The target is a DUF1488 domain-containing protein, possibly just one domain of it: MNREKTVYLGYSLQALAAYDDGSYASMYIVRPPGGTERVSPVLGHFASPADAVQFALRRAKTDVDHMSSGESRQVIKEYL

The starting binder is a nanobody, numbered sequentially along its chain: QVQLVESGGGLVQAGGSLRLSCAASGITFRIYAMAWYRQDPGKQRALVARIILEDLLDYDDSVKGRFTISRDNAKNTVHLQMNSLKPEDTAVYYCNALNARTTDEYWGQGTQVTVSS

Structure prediction before any mutation:
């Protein structure tokens, strides 16, 4: 499984495992409610595509928690 | 200096096809994602298609089955094959390259696609 889609706190999330020269790059795509879709940086490399997807999903949910709590990180600025 | 140069736009009748190309030059980093966006007057650019590395593809629902994105990493080019074109596909199409490890994002100057009835 190289991709998992879910909705979390109104955000559309895609956790991704992209094959990259012998391993899987972990990344996510997030779309805020009413907002613009954005691609994360590469979060890490994994031997298993399932592990890369799982890591990206956990990280995406953590990042959404910070966005929805009203704390201002530079995440949106980084993707705009 | 990173430069993205689009080509292949133009006027075509509904049902026709176009192939957009985007050549990236001046690349000193690994490009993780390349994409095509469209822009309608007064609106934000909207994703049409994206390719991450070589095998993760995203398409807007309105173009699935009609448009195909592909890239040639040896030449740092990305293509958008646009088939079964409709008048609602009329827009300026922009090439985009994203270094997913940083905040750096690069855009072409756009190419006009016009689909007549």
């Amino acid at each position: 499984m190289n991709r998992e889609k879910t909705v979390y706190l109104g955000y559309s999330l895609q956790a991704l495992a992209a094959y990259d020269d012998g391993s899987y790059a972990s990344m996510y795509i997030v779309r805020p409610p009413g907002g613009t879709e954005r691609v994360s940086p590469v979060l890490g490399h994994f031997a298993s595509p399932a592990d890369a997807v799982q890591f990206a999903l956990r990280r995406a949910k953590t990042d959404v928690d910070h966005m929805s709590s009203g704390e201002s990180r530079q995440v949106i600025k980084e993707y705009l | 200096q990173v430069q993205l140069v689009e080509s292949g736009g133009g006027l075509v009748q509904a049902g026709g096809s176009l192939r957009l190309s985007c050549a990236a030059s001046g690349i000193t980093f690994r490009i993780y994602a390349m994409a095509w966006y469209r822009q309608d007057p007064g609106k934000q650019r909207a994703l049409v298609a994206r390719i991450i590395l070589e095998d993760l593809l995203d398409y807007d629902d309105s173009v699935k089955g009609r448009f195909t994105i592909s890239r040639d990493n040896a030449k740092n080019t990305v293509h958008l094959q646009m088939n079964s074109l409709k008048p609602e596909d009329t827009a300026v199409y922009y090439c985009n390259a994203l270094n997913a490890r940083t905040t750096d994002e690069y855009w072409g100057q756009g190419t006009q696609v016009t689909v007549s009835s």

Every structure and every effect on binding here is a computed estimate, presumably a reasonable one, and none has been measured.

We begin with R101M/T103Y in the binder's CDR3, and predicted affinity is lower. These swaps remove a positive charge and add an aromatic ring, but neither version docks convincingly, so we have no contacts to interpret. The starting sequence remains the parent, our best design so far.

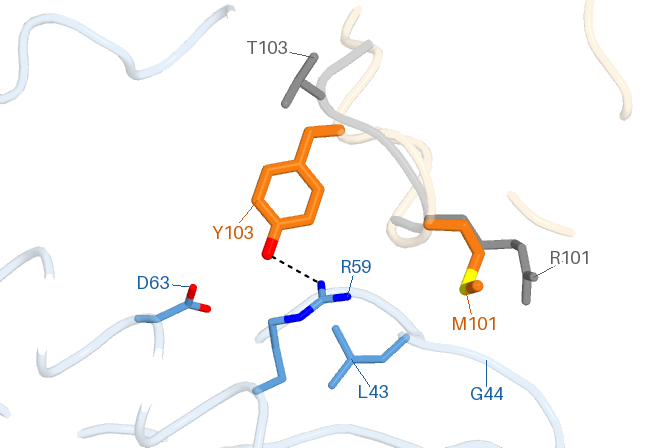
R101M/T103Y near target L43, G44, R59 and D63, with the old binder overlaid on the new pose, old side chains in gray, new ones in orange and target residues in blue. The close-ups each come from a single predicted structure, whose polar contacts are dashed; the text follows the consensus of the predictions, so the two can differ.

Next comes R50H/L98Y, which is predicted to impair binding. CDR2 trades a long cation for a shorter, mostly neutral ring, and CDR3 gains a tyrosine. The binder's placement is still uncertain, so the cause is unclear.

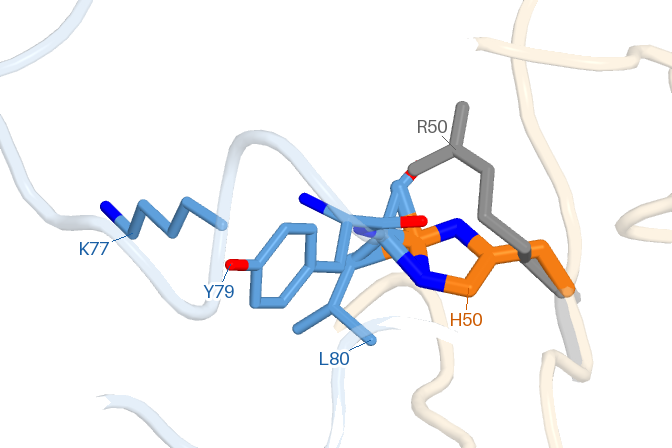
R50H near target K77, Y79 and L80, with the old binder overlaid on the new pose.

D55I, on its own, is expected to reduce affinity. Exchanging this CDR2 acid for a hydrophobic side chain yields no dependable binding mode, and we keep the aspartate.

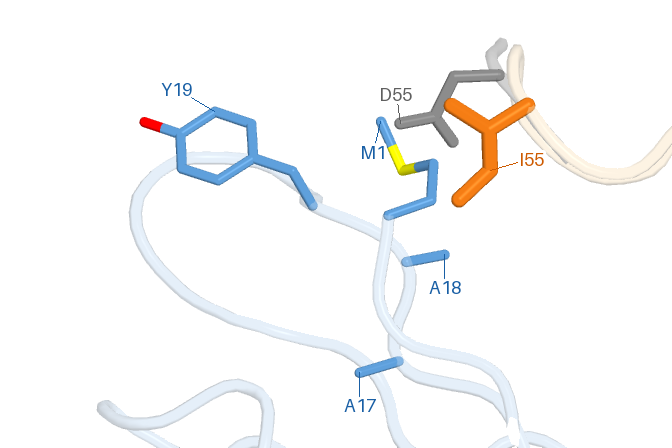
D55I with target M1, A17, A18 and Y19.

With Y32M/A100Y, predicted affinity is lower. CDR1 gives up an aromatic ring and CDR3 acquires one, but the docking is too uncertain to say what either touches.

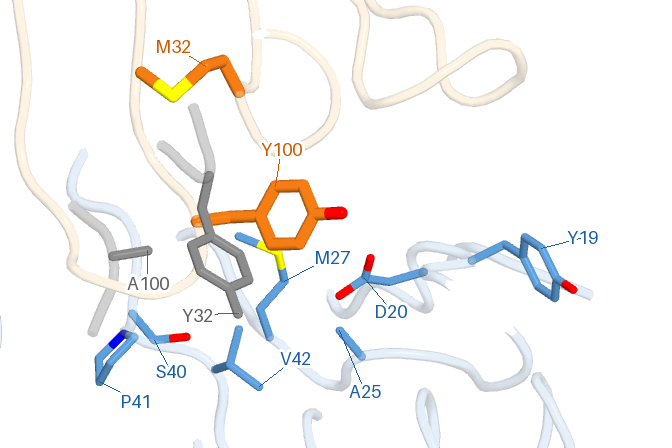
Y32M/A100Y with target Y19, D20, A25, M27, S40, P41 and V42.

The design I52E/L53N/L56V/T103Y is predicted to impair binding. It makes CDR2 considerably more polar and puts a bulky residue in CDR3. Without a trustworthy complex, we cannot single out any swap.

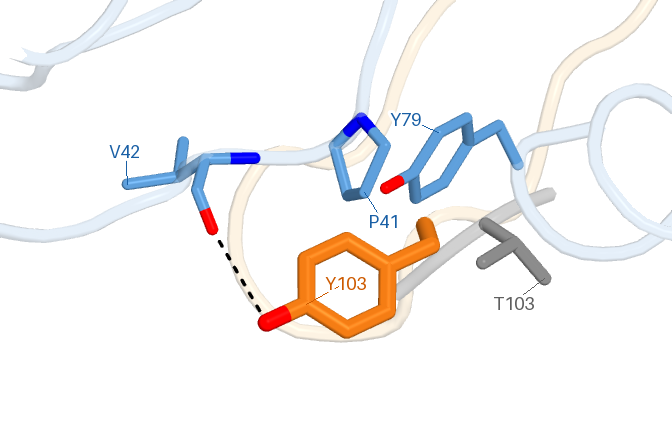
T103Y near target P41, V42 and Y79, with the old binder overlaid on the new pose.

Now take A100L/E105W, both in CDR3. Predicted affinity is higher, and for the first time the binder has a well-defined position. Its L100 rests against target M27 and forms a backbone-to-backbone hydrogen bond with target V42, while its W105 lies against target Y79. Leucine suits a greasy methionine and tryptophan suits another aromatic ring, so either could be the anchor. Both are carried forward in the new parent.

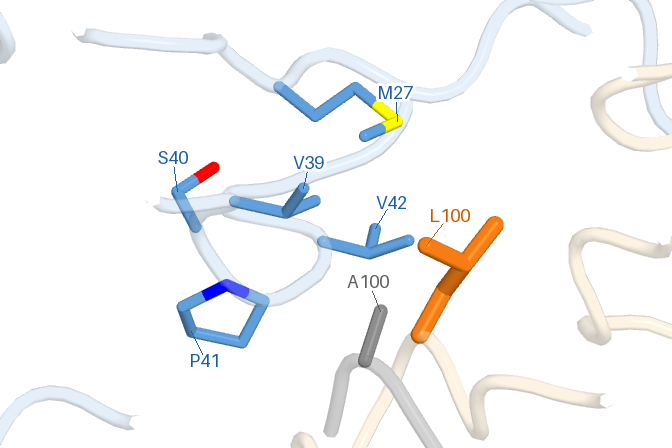
A100L with target M27, V39, S40, P41 and V42.

On that background, L56V/T103S is expected to enhance affinity. In CDR2, the smaller valine keeps the leucine's hydrophobic contacts with target L16 and A18 and adds target M1. In CDR3, T103 lay against target P41 and Y79, whereas the serine meets target K77, as binder W105 now does too. Smaller side chains may let the loops settle better, though we cannot divide the credit. This becomes the parent.

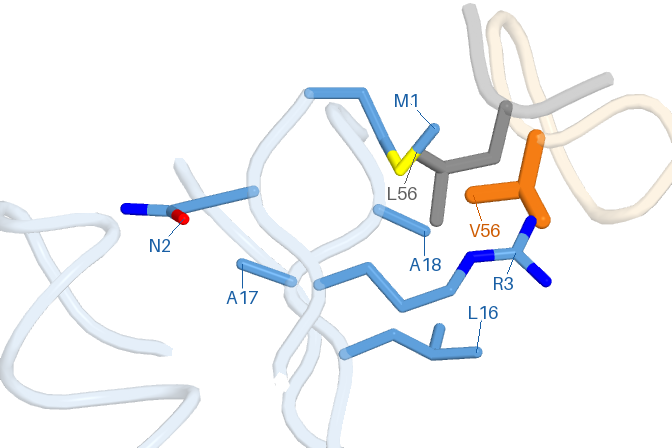
L56V with target M1, N2, R3, L16, A17 and A18.

L57I, a change of branching in CDR2, is predicted to improve binding. Either side chain only grazes target R3. Meanwhile, binder L98 loses target Y79, and binder S103 and D104 lose their contact and salt bridge, respectively, with target K77. These contacts do not explain the gain, but I57 joins the parent.

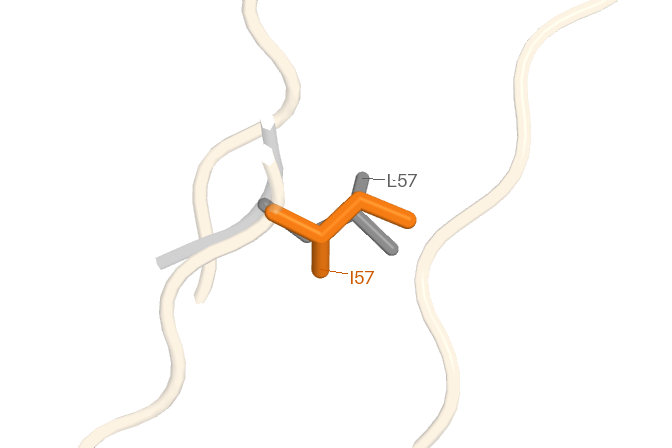
L57I, with no target residue near enough to show.

For L53M/L98E, predicted affinity is lower. The methionine in CDR2 touches target A18 and D20, just as the leucine did. In CDR3, E98 keeps the leucine's contact with target V39, hydrogen-bonds to that residue's backbone and forms a salt bridge with target R38. Binder I52 and L100 also reach V39, and binder S103 bonds to R38. However, binder E54 loses its backbone hydrogen bond and packing with target Y19, even as it escapes the like charge of target D20. Perhaps the CDR2 losses outweigh the CDR3 gains. The parent stays.

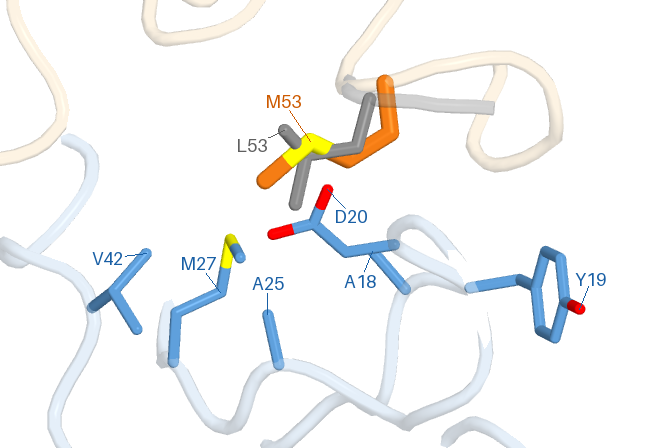
L53M with target A18, Y19, D20, A25, M27 and V42.

R50K/L53P/L98F/S103V is expected to reduce affinity sharply, and the binder no longer docks reliably. In the parent, R50 forms a salt bridge with target E37, L53 lies against target A18 and D20, L98 covers target V39, and S103 brushes target V39 and P41. Lysine keeps the charge but changes its geometry, and proline constrains the CDR2 backbone. Either could hurt, as could the larger CDR3 residues.

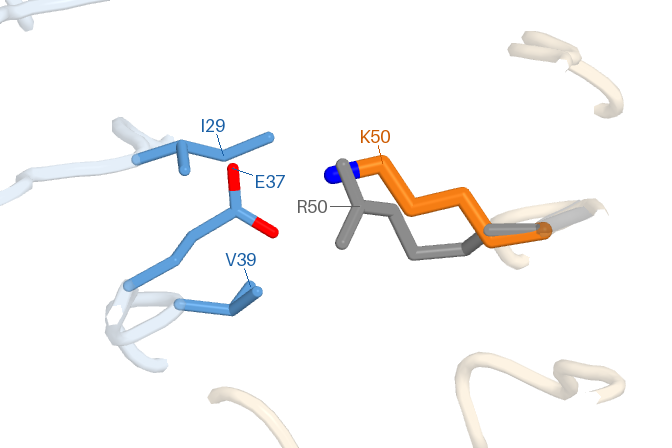
R50K near target I29, E37 and V39, with the variant overlaid on the parent's pose.

With E54I/V56Y in CDR2, predicted affinity is much lower. E54 sat close to the negative target D20, but it lay against target Y19 and hydrogen-bonded to the backbones of Y19 and D21. Isoleucine retains only a faint contact with Y19. The tyrosine keeps target L16, loses A18, leans on R3 and hydrogen-bonds to Q14, while binder D58 loses its salt bridge with R3. The ring may be too large for this spot, although the changes at 54 could matter as well.

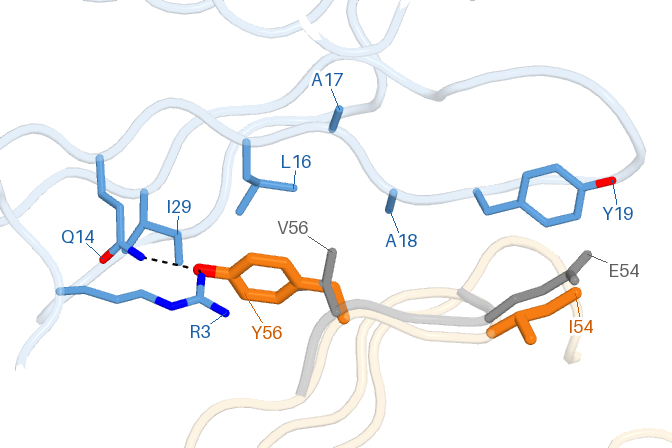
E54I/V56Y with target R3, Q14, L16, A17, A18, Y19 and I29.

The single swap S103G is predicted to impair binding severely. The serine only skims target V39 and P41, and the glycine makes no consistent contact. So small a loss hardly accounts for the result. One possibility is that glycine makes CDR3 too flexible to hold its bound shape.

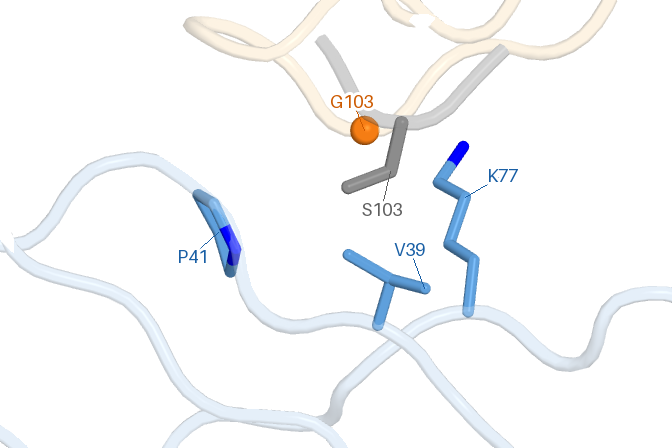
S103G with target V39, P41 and K77.

I52M/D58Y is expected to reduce affinity greatly, and the binding mode becomes uncertain. In the parent's CDR2, I52 sits against target M27 and D58 pairs with target R3. Methionine is hydrophobic but floppier than isoleucine, and tyrosine cannot form that salt bridge. Both are plausible costs, and we cannot separate them.

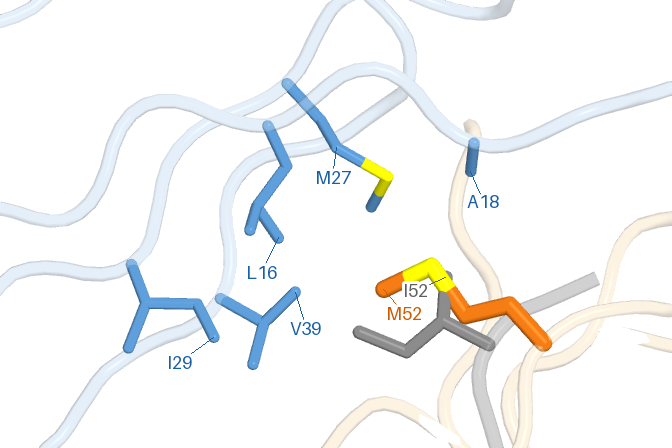
I52M near target L16, A18, M27, I29 and V39, with the variant overlaid on the parent's pose.

Consider R50H/E54L/D58G/S103R. Predicted affinity is far lower, again with no dependable placement. The design removes the binder's charged partners for target E37 and R3, replaces the glutamate that lay along target Y19, and puts a long cation where serine brushed target V39 and P41. Lost charge pairing is a likely contributor, though no swap is isolated.

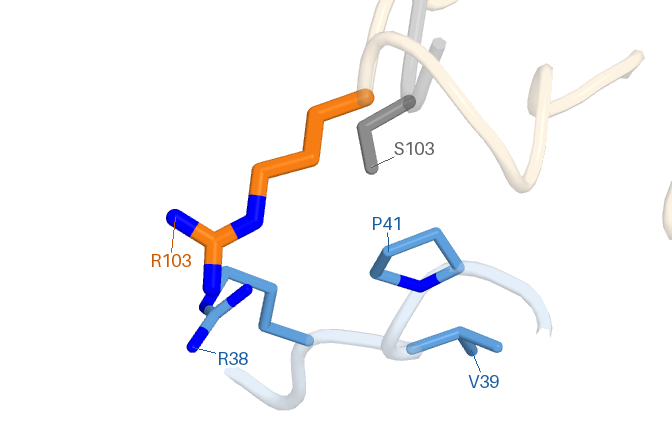
S103R near target R38, V39 and P41, with the variant overlaid on the parent's pose.

V56N/S103G is predicted to impair binding heavily. The asparagine keeps the valine's contacts with target L16 and A18 and adds hydrogen bonds to target R3 and the backbone of A17. Glycine again gives up the serine's light contacts. Since S103G alone already carries a large predicted cost, we learn only that the asparagine does not rescue it.

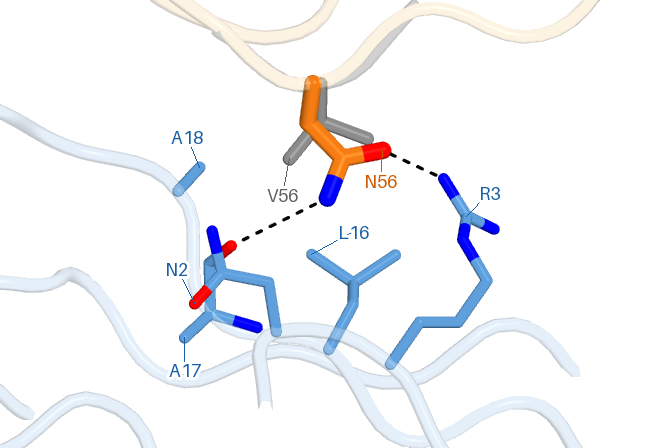
V56N with target N2, R3, L16, A17 and A18.

T28I/E54K/L98E/N99S is expected to enhance affinity, and the binder shifts on the target. Position 28 in CDR1 and position 99 in CDR3 make no lasting contact before or after. Where leucine simply touched target V39, E98 lies against R38 and V39, forms a salt bridge with R38 and hydrogen-bonds to the backbone of V39. Binder I52 gains target V39, binder S103 gains a backbone hydrogen bond to R38, and binder W105 reaches target T36.

In CDR2, K54 has no stable contact, giving up the glutamate's bonds to target Y19 and D21 along with its repulsion from D20. Binder L53 loses target A18, and binder D55 loses Y19. So the contacts of E54 are dispensable here. E98 looks attractive, but it also appeared beside L53M, where predicted affinity fell, so the gain belongs to the combination. All four swaps are kept.

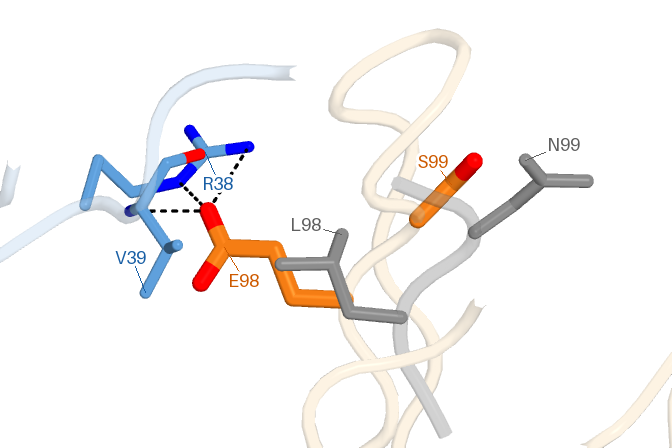
L98E/N99S with target R38 and V39.

That design is the best overall. It carries T28I/E54K/L56V/L57I/L98E/N99S/A100L/T103S/E105W, has a confidently modelled interface, and its predicted affinity is far higher than at the start: QVQLVESGGGLVQAGGSLRLSCAASGIIFRIYAMAWYRQDPGKQRALVARIILKDVIDYDDSVKGRFTISRDNAKNTVHLQMNSLKPEDTAVYYCNAESLRTSDWYWGQGTQVTVSS

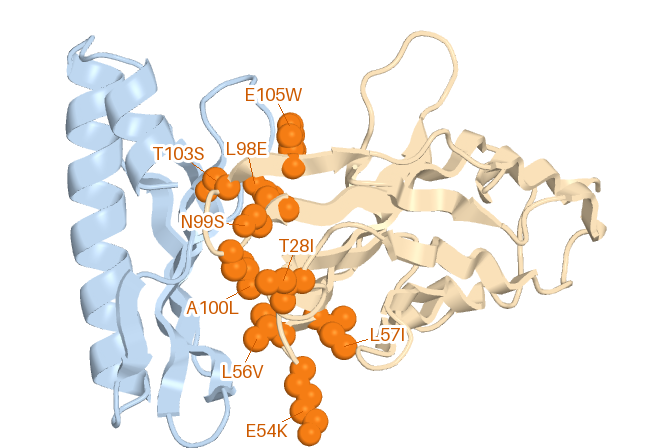
The whole final complex, with the target in pale blue, the binder in pale orange and side chains that differ from the start as orange spheres.

So what does this target want? On its strands, the predictions favor compact hydrophobic side chains from CDR2, with binder V56 on target L16 and A18, and binder I52 on target M27 and the nearby loop residue V39. Around these sit complementary charges. Binder R30 pairs with target D20, which binder L53 also touches. Binder R50 pairs with target E37 while lying against I29, and binder D58 pairs with target R3.

Along the target loop from T36 to V42, the favored CDR3 offers an acid at 98 for R38 and the backbone of V39, and a leucine at 100 whose backbone bonds to V42. A serine at 103 bonds to R38 and touches target L80, and a tryptophan at 105 covers T36 and R38. Most of these residues were changed only in combination, and R30 never was, so their individual worth is inferred.

The clearest predicted penalties are for glycine at binder position 103 and, in the starting background, isoleucine at 55. More tentatively, the predictions argue against replacing R50 or D58, altering I52 or L53, and putting a bulky ring at 56. They favor designs in which both loops fit together, since new bonds at one position can come with losses elsewhere.